A nanobody against archaeal ribosomal protein S19e, mutation by mutation

The surface covered by this nanobody lay on the archaeal 30S ribosomal protein S19e, and ran along a helix, across the following strand and into the neighbouring loops. It mixed lysines and other polar residues with leucines and valines.

The target sequence was: MKQELSDQQIKAAILGKLKNRGCWGARYAPLDSLVRWLSKKIRRNGKRIRKLVNQLVNDGYVLLHKKGATISLNPKKSKEIIEYIKRF

The starting nanobody was: EVQLVESGGGLVQPGGSLRLSCAASGFTFSKYQMSWVRQAPGKGLEWVATIQGFERGPDYVDSVQGRFTISRDNAKKSLYLQMNSLRAEDTAVYYCARVQVSLAGPGFEVDKRGQGTLVTVSS

The two are predicted to dock like this:
Amino acid sequence: MKQELSDQQIKAAILGKLKNRGCWGARYAPLDSLVRWLSKKIRRNGKRIRKLVNQLVNDGYVLLHKKGATISLNPKKSKEIIEYIKRF
Amino acid sequence: EVQLVESGGGLVQPGGSLRLSCAASGFTFSKYQMSWVRQAPGKGLEWVATIQGFERGPDYVDSVQGRFTISRDNAKKSLYLQMNSLRAEDTAVYYCARVQVSLAGPGFEVDKRGQGTLVTVSS
């Protein structure tokens, strides 16, 4: 069953998925696969998820690689990321 | 309004160097990924390099890796491209670009760009 989530909860889900997969720094995950996975878990918001990824990039929480095809967590923000996931 | 103004282009011999600059205004520069893209005569737009607003190593297209260095100065709201060991195939109009994750699919899309600065590499 897909859930209706706030922007903060969606950001926490993005960060949490990357954290659980160990995708820090140079350990990349495909962005399209992450977006597809999350859109299946919540209401269809592929554009909303990508908008929230842009906000996470702009705030320094995630890094984009391979011309934006892959994504990882910013190790320099690890404390903030773990706290964000715990809060939301 | 967002403005991006490129400068530093010119005519240079193969093996030479140029430094491009881009002055940004109208947005929180430090929060955005910035790219250089180029368009050679009669060709489409080619991505050259990207730098994020935070401490992370930049990315380059393979053809310029080791020869070009992208950098930024967030306090001056400026983006730079140091181009060394220039080759004839580097001849293009170079654009400073604000980029974001594409909303329609994977990859980057150019959100804003300037009018460009011409680099000609010729004997």
């Amino acid at each position: 069953m897909k859930q209706e989530l706030s922007d903060q909860q969606i950001k926490a889900a993005i960060l949490g998925k990357l954290k659980n997969r160990g995708c820090w720094g140079a350990r990349y995950a495909p962005l399209d696969s992450l977006v597809r996975w999350l859109s299946k878990k919540i209401r269809r918001n592929g554009k909303r998820i990508r908008k929230l990824v842009n906000q996470l990039v702009n705030d320094g929480y995630v890094l984009l690689h391979k011309k934006g095809a892959t994504i990882s967590l910013n190790p320099k923000k690890s404390k903030e990321i773990i706290e964000y996931i715990k809060r939301f | 309004e967002v403005q991006l103004v490129e400068s530093g282009g010119g005519l240079v011999q193969p093996g030479g160097s140029l430094r491009l600059s881009c002055a940004a205004s109208g947005f929180t520069f430090s929060k955005y990924q910035m790219s250089w893209v180029r368009q050679a005569p009669g060709k489409g737009l080619e991505w050259v390099a990207t730098i994020q607003g935070f401490e992370r190593g930049p990315d380059y297209v393979d053809s310029v890796q080791g020869r070009f260095t992208i950098s930024r100065d967030n306090a001056k709201k400026s983006l730079y491209l140091q181009m060394n060991s220039l080759r004839a195939e580097d001849t293009a109009v170079y654009y400073c670009a604000r980029v974001q994750v594409s909303l329609a699919g994977p990859g980057f899309e150019v959100d804003k760009r300037g009018q460009g600065t011409l680099v000609t590499v010729s004997s």

None of these nanobodies was made or assayed, so all structures and binding effects are predictions. Numbering is sequential along each chain and follows no antibody scheme. Each round mutated the best design so far, called the parent, in its binding loops CDR1, CDR2 or CDR3.

Round 1 changed glycine 57 to histidine in CDR2, which was predicted to be beneficial. The starting nanobody could not be placed reliably on the target, whereas His57 lay against the target's His65 and hydrogen-bonded to it. Adding a polar ring probably gave the loop a foothold on the strand. This variant became the parent.

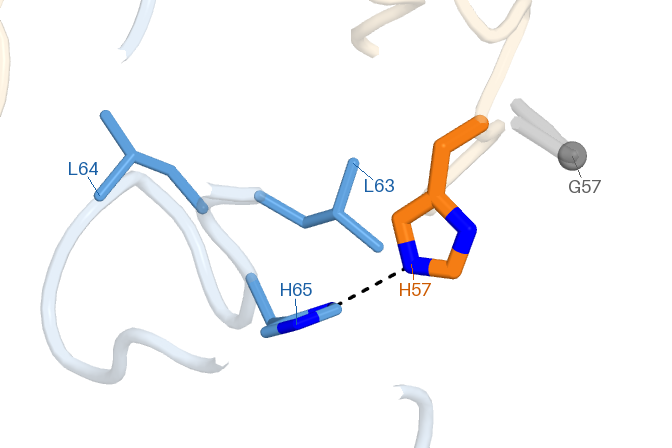
Glycine 57 (gray) to histidine (orange), with target Leu63, Leu64 and His65 in blue. Each close-up shows one of several predicted models, with close polar atoms joined by dashes; the text goes by what most predictions agree on, which may be fewer bonds.

Round 2 changed leucine 103 to valine and phenylalanine 108 to glycine, both in CDR3, and the modelled interaction got weaker. Leu103 had rested on target Lys47, Arg50 and Lys51, and Phe108 on target Leu64, Lys67 and Gly68. The variant had no dependable placement. Lysine and arginine have long carbon stems that hydrophobic groups can cover, and either shortening may have cost such packing.

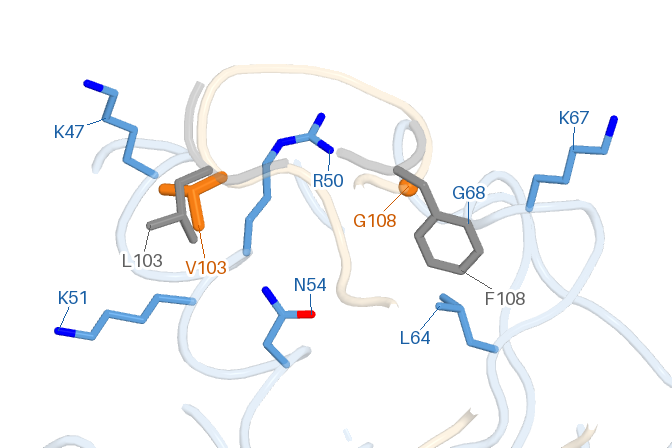
Leucine 103 to valine and phenylalanine 108 to glycine, near target Arg50, Lys51, Leu64 and Lys67.

In round 3, mutating glutamine 100 to histidine and valine 101 to histidine in CDR3 was predicted to be deleterious. Gln100 had only grazed target Asn54, but Val101 had sat among target Leu31, Arg50, Asn54 and Leu64, with a backbone hydrogen bond to Asn54. The variant's position was uncertain. A polar ring may suit that leucine-lined site poorly, though neither mutation was tried alone.

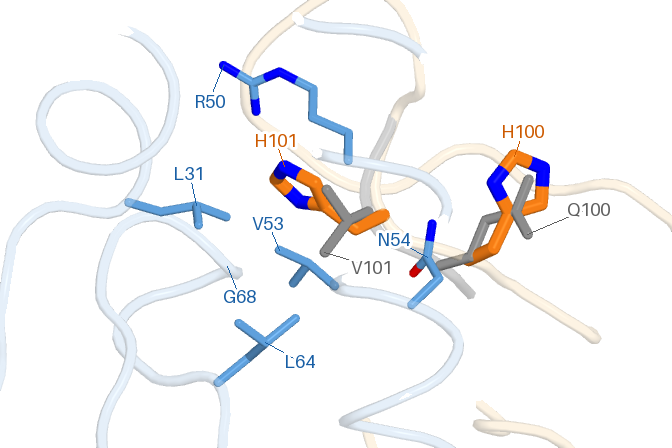
Glutamine 100 and valine 101 to histidine, near target Leu31, Asn54 and Leu64.

Round 4 paired phenylalanine 54 to lysine, in CDR2, with valine 101 to glutamine, and the modelled interaction became much weaker. Phe54 had leaned on target Gly60, and Val101 on the target's two leucines. No convincing complex emerged. Both mutations put polar groups where hydrophobic ones had made contact, so either could have been responsible.

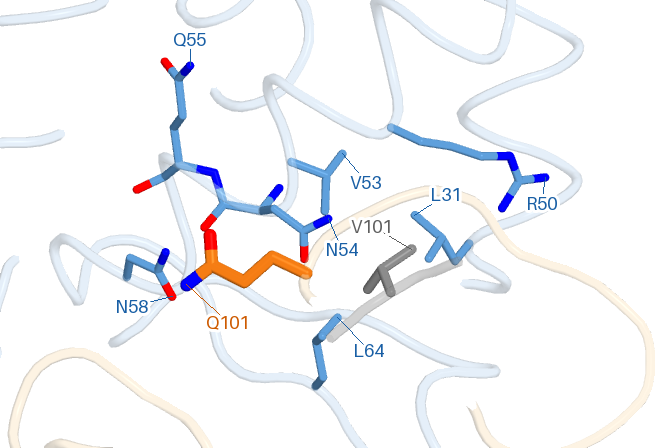
Valine 101 to glutamine, overlaid on the parent's pose, near target Leu31, Asn54 and Leu64.

Round 5 changed valine 101 to leucine, and the modelled interaction got stronger. Leu101 kept the backbone bond to target Asn54 and the packing on Leu31, Arg50 and Leu64, and traded packing on Asn54 for Val53 and Gly68. The longer aliphatic chain probably filled this hydrophobic patch better. Although the binder's His57 lost contact with target His65, the variant became the parent.

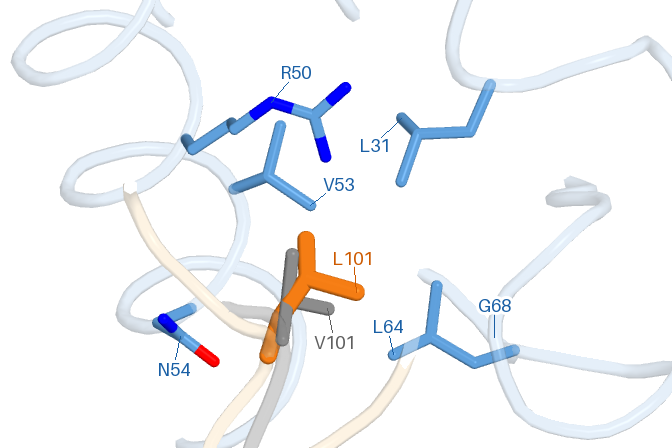
Valine 101 to leucine, among target Leu31, Val53, Leu64 and Gly68.

Lysine 31 to glutamine, in CDR1, and phenylalanine 108 to serine made up round 6, predicted to be strongly deleterious. Lys31 had formed a salt bridge with the target's Asp59, and Phe108 had covered target Leu64, Lys67 and Gly68. With both the charge and the ring gone, the nanobody had no reliable orientation. The two losses could not be weighed separately.

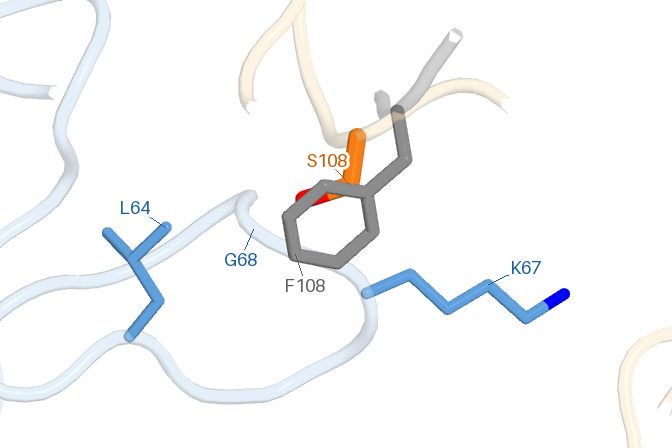
Phenylalanine 108 to serine, beside target Leu64, Lys67 and Gly68.

Round 7 changed histidine 57 to valine and glutamine 100 to threonine, weakening the modelled interaction. His57 had packed against target Leu63, while Val57 made no lasting contact. Thr100 turned a glancing contact with target Asn54 into a hydrogen bond, but the binder's Leu101 lost its packing on target Gly68. The new bond apparently did not repay the losses.

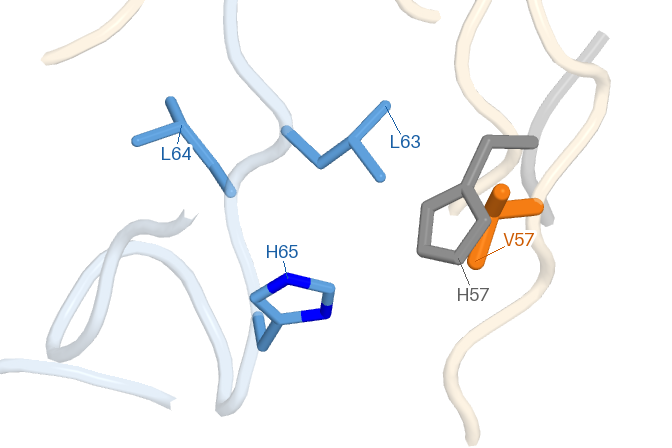
Histidine 57 to valine, beside target Leu63, Leu64 and His65.

In round 8, phenylalanine 54 to proline came with proline 106 to serine, in CDR3, and the pair was predicted to be neutral. Pro54 kept the contact with target Gly60 but not Lys77. Ser106 gave up faint contacts with target Asp32 and Arg50, while the binder's His57 regained its bond and packing with target His65. Gains and losses may have cancelled, and the parent stayed.

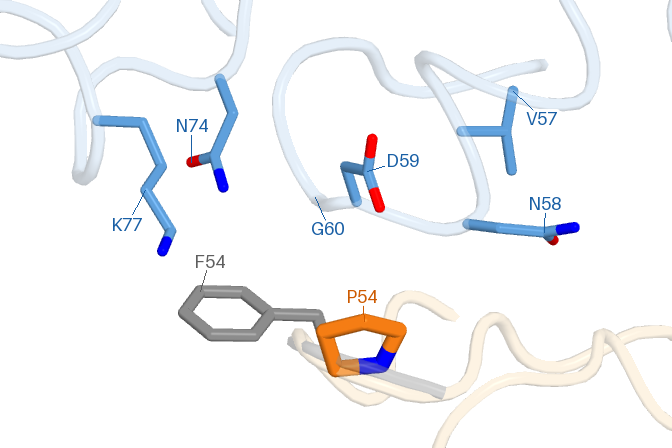
Phenylalanine 54 to proline, near target Gly60 and Lys77.

Round 9 introduced glutamine 33 to tryptophan, in CDR1, and proline 106 to tyrosine, and the modelled interaction was far weaker. Gln33 had rested against target Val57, while Pro106 had only brushed the surface. The variant could not be positioned with confidence. Either large ring may have crowded the interface.

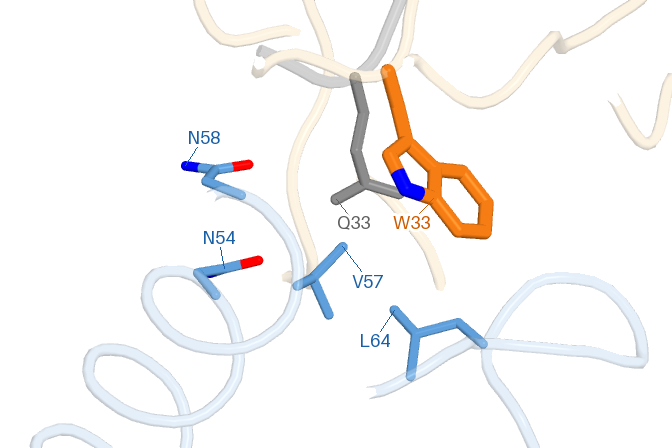
Glutamine 33 to tryptophan, near target Asn54, Val57 and Asn58.

Proline 106 to alanine, alone in round 10, was predicted to be neutral. The proline's slight contacts with target Asp32 and Arg50 disappeared, suggesting that neither they nor its rigid ring mattered much. The mutation was not carried forward.

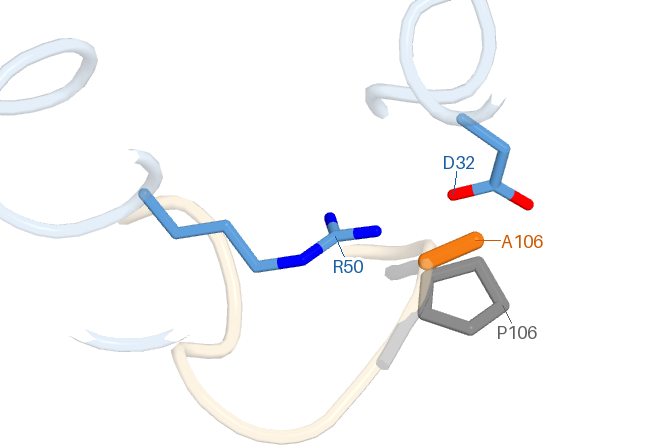
Proline 106 to alanine, near target Asp32 and Arg50.

Round 11 changed phenylalanine 54 to leucine and glutamate 55 to alanine in CDR2, strengthening the modelled interaction. Leu54 packed against the target's Asp59 instead of Gly60 and Lys77. Glu55 had hydrogen-bonded to target Asn74 and formed a salt bridge with Lys76, whereas Ala55 merely skimmed Gly60, Leu63 and Asn74. Meanwhile the binder's His57 recovered its contacts with target His65 and bonded to the backbone of Leu64. Smaller side chains may have let the loop settle against the strand, outweighing the lost salt bridge. Both mutations were kept.

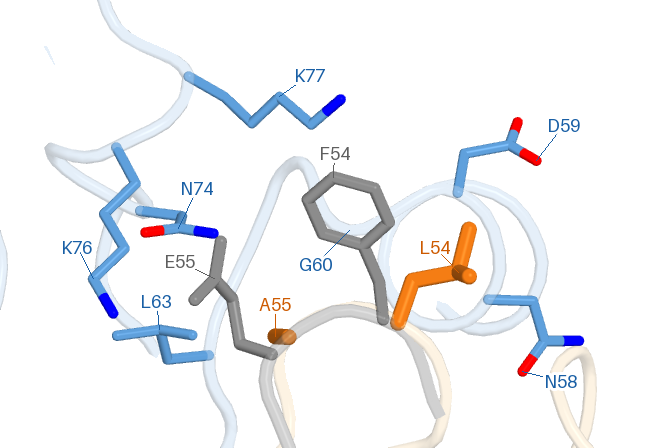
Phenylalanine 54 to leucine and glutamate 55 to alanine, near target Asp59, Gly60, Asn74 and Lys76.

Round 12 combined tyrosine 32 to serine, in CDR1, with phenylalanine 108 to tyrosine, and was predicted to be beneficial. Ser32 lost a marginal contact with target Asn58, and Tyr108 packed on target Lys67 but no longer on Leu64 or Gly68. Those changes hardly explain the gain, though a new hydrogen bond from the binder's Gln33 to target Asn54 may have helped. Both mutations passed into the parent.

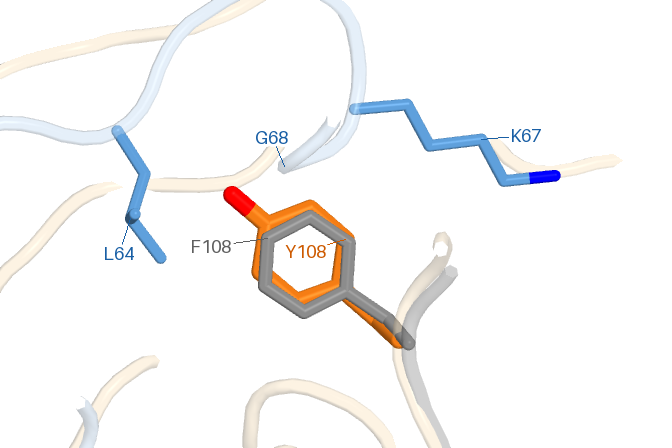
Phenylalanine 108 to tyrosine, beside target Leu64, Lys67 and Gly68.

With glutamine 52 to valine, in CDR2, and proline 106 to glycine in round 13, the modelled interaction got much weaker. Val52 still touched target Val57 but could not make the glutamine's hydrogen bonds to the backbone of Val62 and Leu64. Gly106 lost a faint contact with target Arg50. The binder's His57 and Gly105 also lost bonds, to target Leu64 and Arg50 respectively, although its Gln33 and Tyr108 gained contacts. A loosened hold on the strand was a plausible cause, but glycine may also have made CDR3 too flexible.

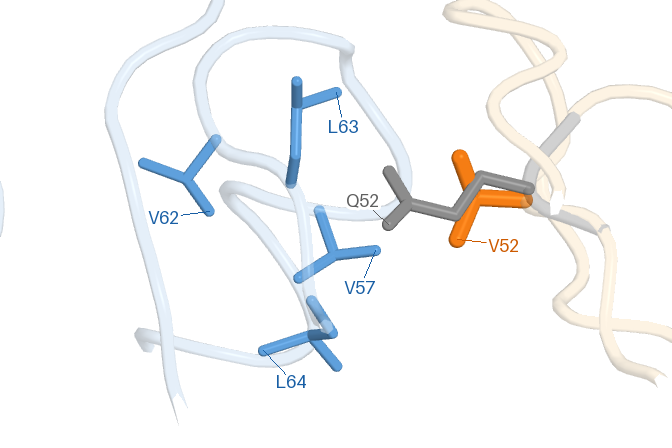
Glutamine 52 to valine, beside target Val57, Val62 and Leu64.

Round 14, glutamine 52 to histidine with tyrosine 108 to phenylalanine, was predicted to be deleterious. His52 packed against target Val57, Leu63 and Leu64 and kept the bond to Leu64, but not to Val62. Phe108 regained target Leu64 and Gly68. The binder's Gln33 and His57 lost their bonds to target Asn54 and Leu64, respectively. Extra packing seemed a poor exchange for these hydrogen bonds.

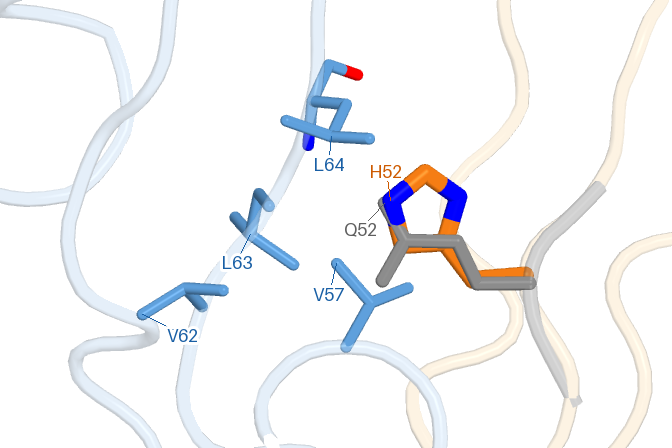
Glutamine 52 to histidine, beside target Val57, Val62, Leu63 and Leu64.

Round 15 changed the binder's aspartate 59 to methionine, in CDR2, and leucine 101 to tyrosine, and the modelled interaction weakened sharply. Met59 lay against target His65 and Lys67 but lacked the aspartate's hydrogen bonds to the backbone of Lys66 and Lys67. Tyr101 kept most of the leucine's contacts but lost target Val53. The missing bonds, an ill-fitting ring or both could account for the result.

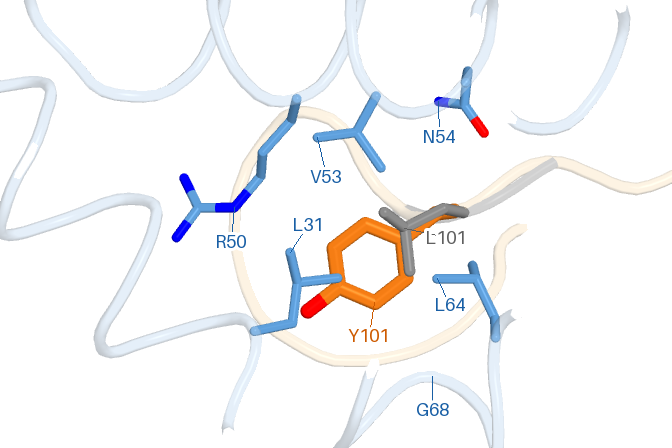
Leucine 101 to tyrosine, among target Leu31, Val53, Leu64 and Gly68.

In round 16, leucine 54 to arginine and leucine 103 to aspartate were together predicted to be strongly deleterious. Leu54 had lain on the target's Asp59, and Leu103 on its Arg50 and Lys51. The new charges looked complementary, yet no trustworthy complex was obtained. Exposed ion pairs compete with water and may not have replaced the hydrophobic packing.

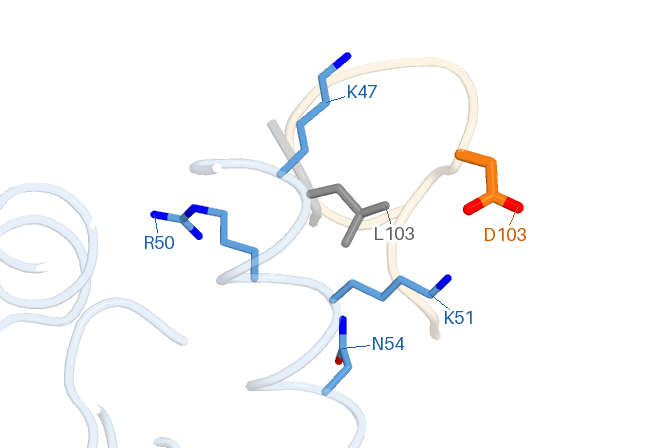
Leucine 103 to aspartate, overlaid on the parent's pose, near target Lys47, Arg50 and Lys51.

Round 17 changed alanine 55 to leucine, and the modelled interaction became far weaker. Leu55 pressed on target Leu63 and Asn74, which alanine had only skimmed, and the binder's His57 lost its bond to the backbone of target Leu64. That bond had also been absent with glutamate at 55, suggesting that bulk here disturbed the loop's fit against the strand.

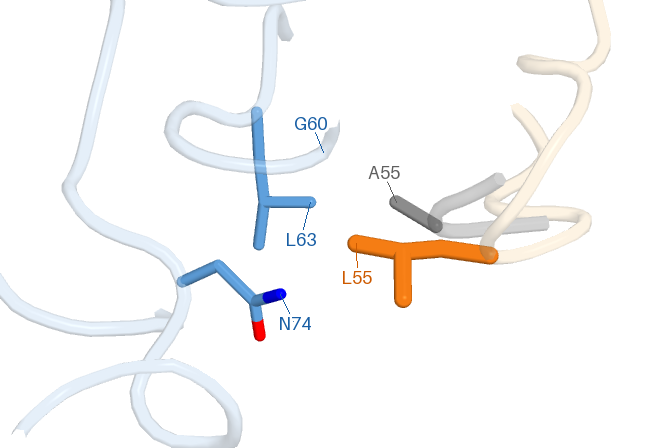
Alanine 55 to leucine, near target Gly60, Leu63 and Asn74.

The best design was therefore the parent from round 12, with a far stronger modelled interaction than the start. It carried Ser32, Leu54, Ala55, His57, Leu101 and Tyr108.

Its sequence was: EVQLVESGGGLVQPGGSLRLSCAASGFTFSKSQMSWVRQAPGKGLEWVATIQGLARHPDYVDSVQGRFTISRDNAKKSLYLQMNSLRAEDTAVYYCARVQLSLAGPGYEVDKRGQGTLVTVSS

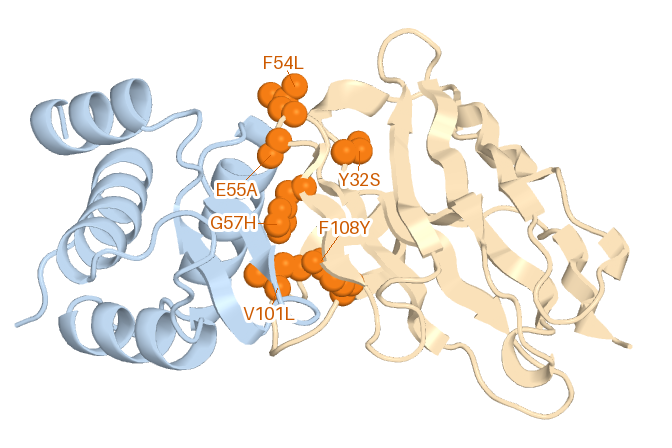
The final complex, with the target pale blue, the nanobody pale orange and side chains that differ from the start as orange spheres.

The predictions favored a binder that hydrogen-bonded to the backbone of the target's strand and adjoining loop, using polar side chains in CDR2: Gln52 to Val62 and Leu64, His57 to Leu64, and Asp59 to Lys66 and Lys67. His57 also engaged target His65, and a small residue at binder position 55 appeared to leave room for this arrangement.

They also favored aliphatic packing, most clearly leucine at binder position 101 against target Leu31, Val53 and Leu64. Paired mutations gave less direct support for leucines at 54 and 103, an aromatic ring at 108 against target Lys67, lysine at 31 opposite target Asp59, and glutamine at 33 beside the helix. Binder position 106 tolerated alanine or serine.

The predictions argued against bulk at binder position 55 and, less certainly, against polar or aromatic residues at 101, charges at 54 and 103, small residues at 108, and giving up hydrogen bonds to the target's backbone for additional packing.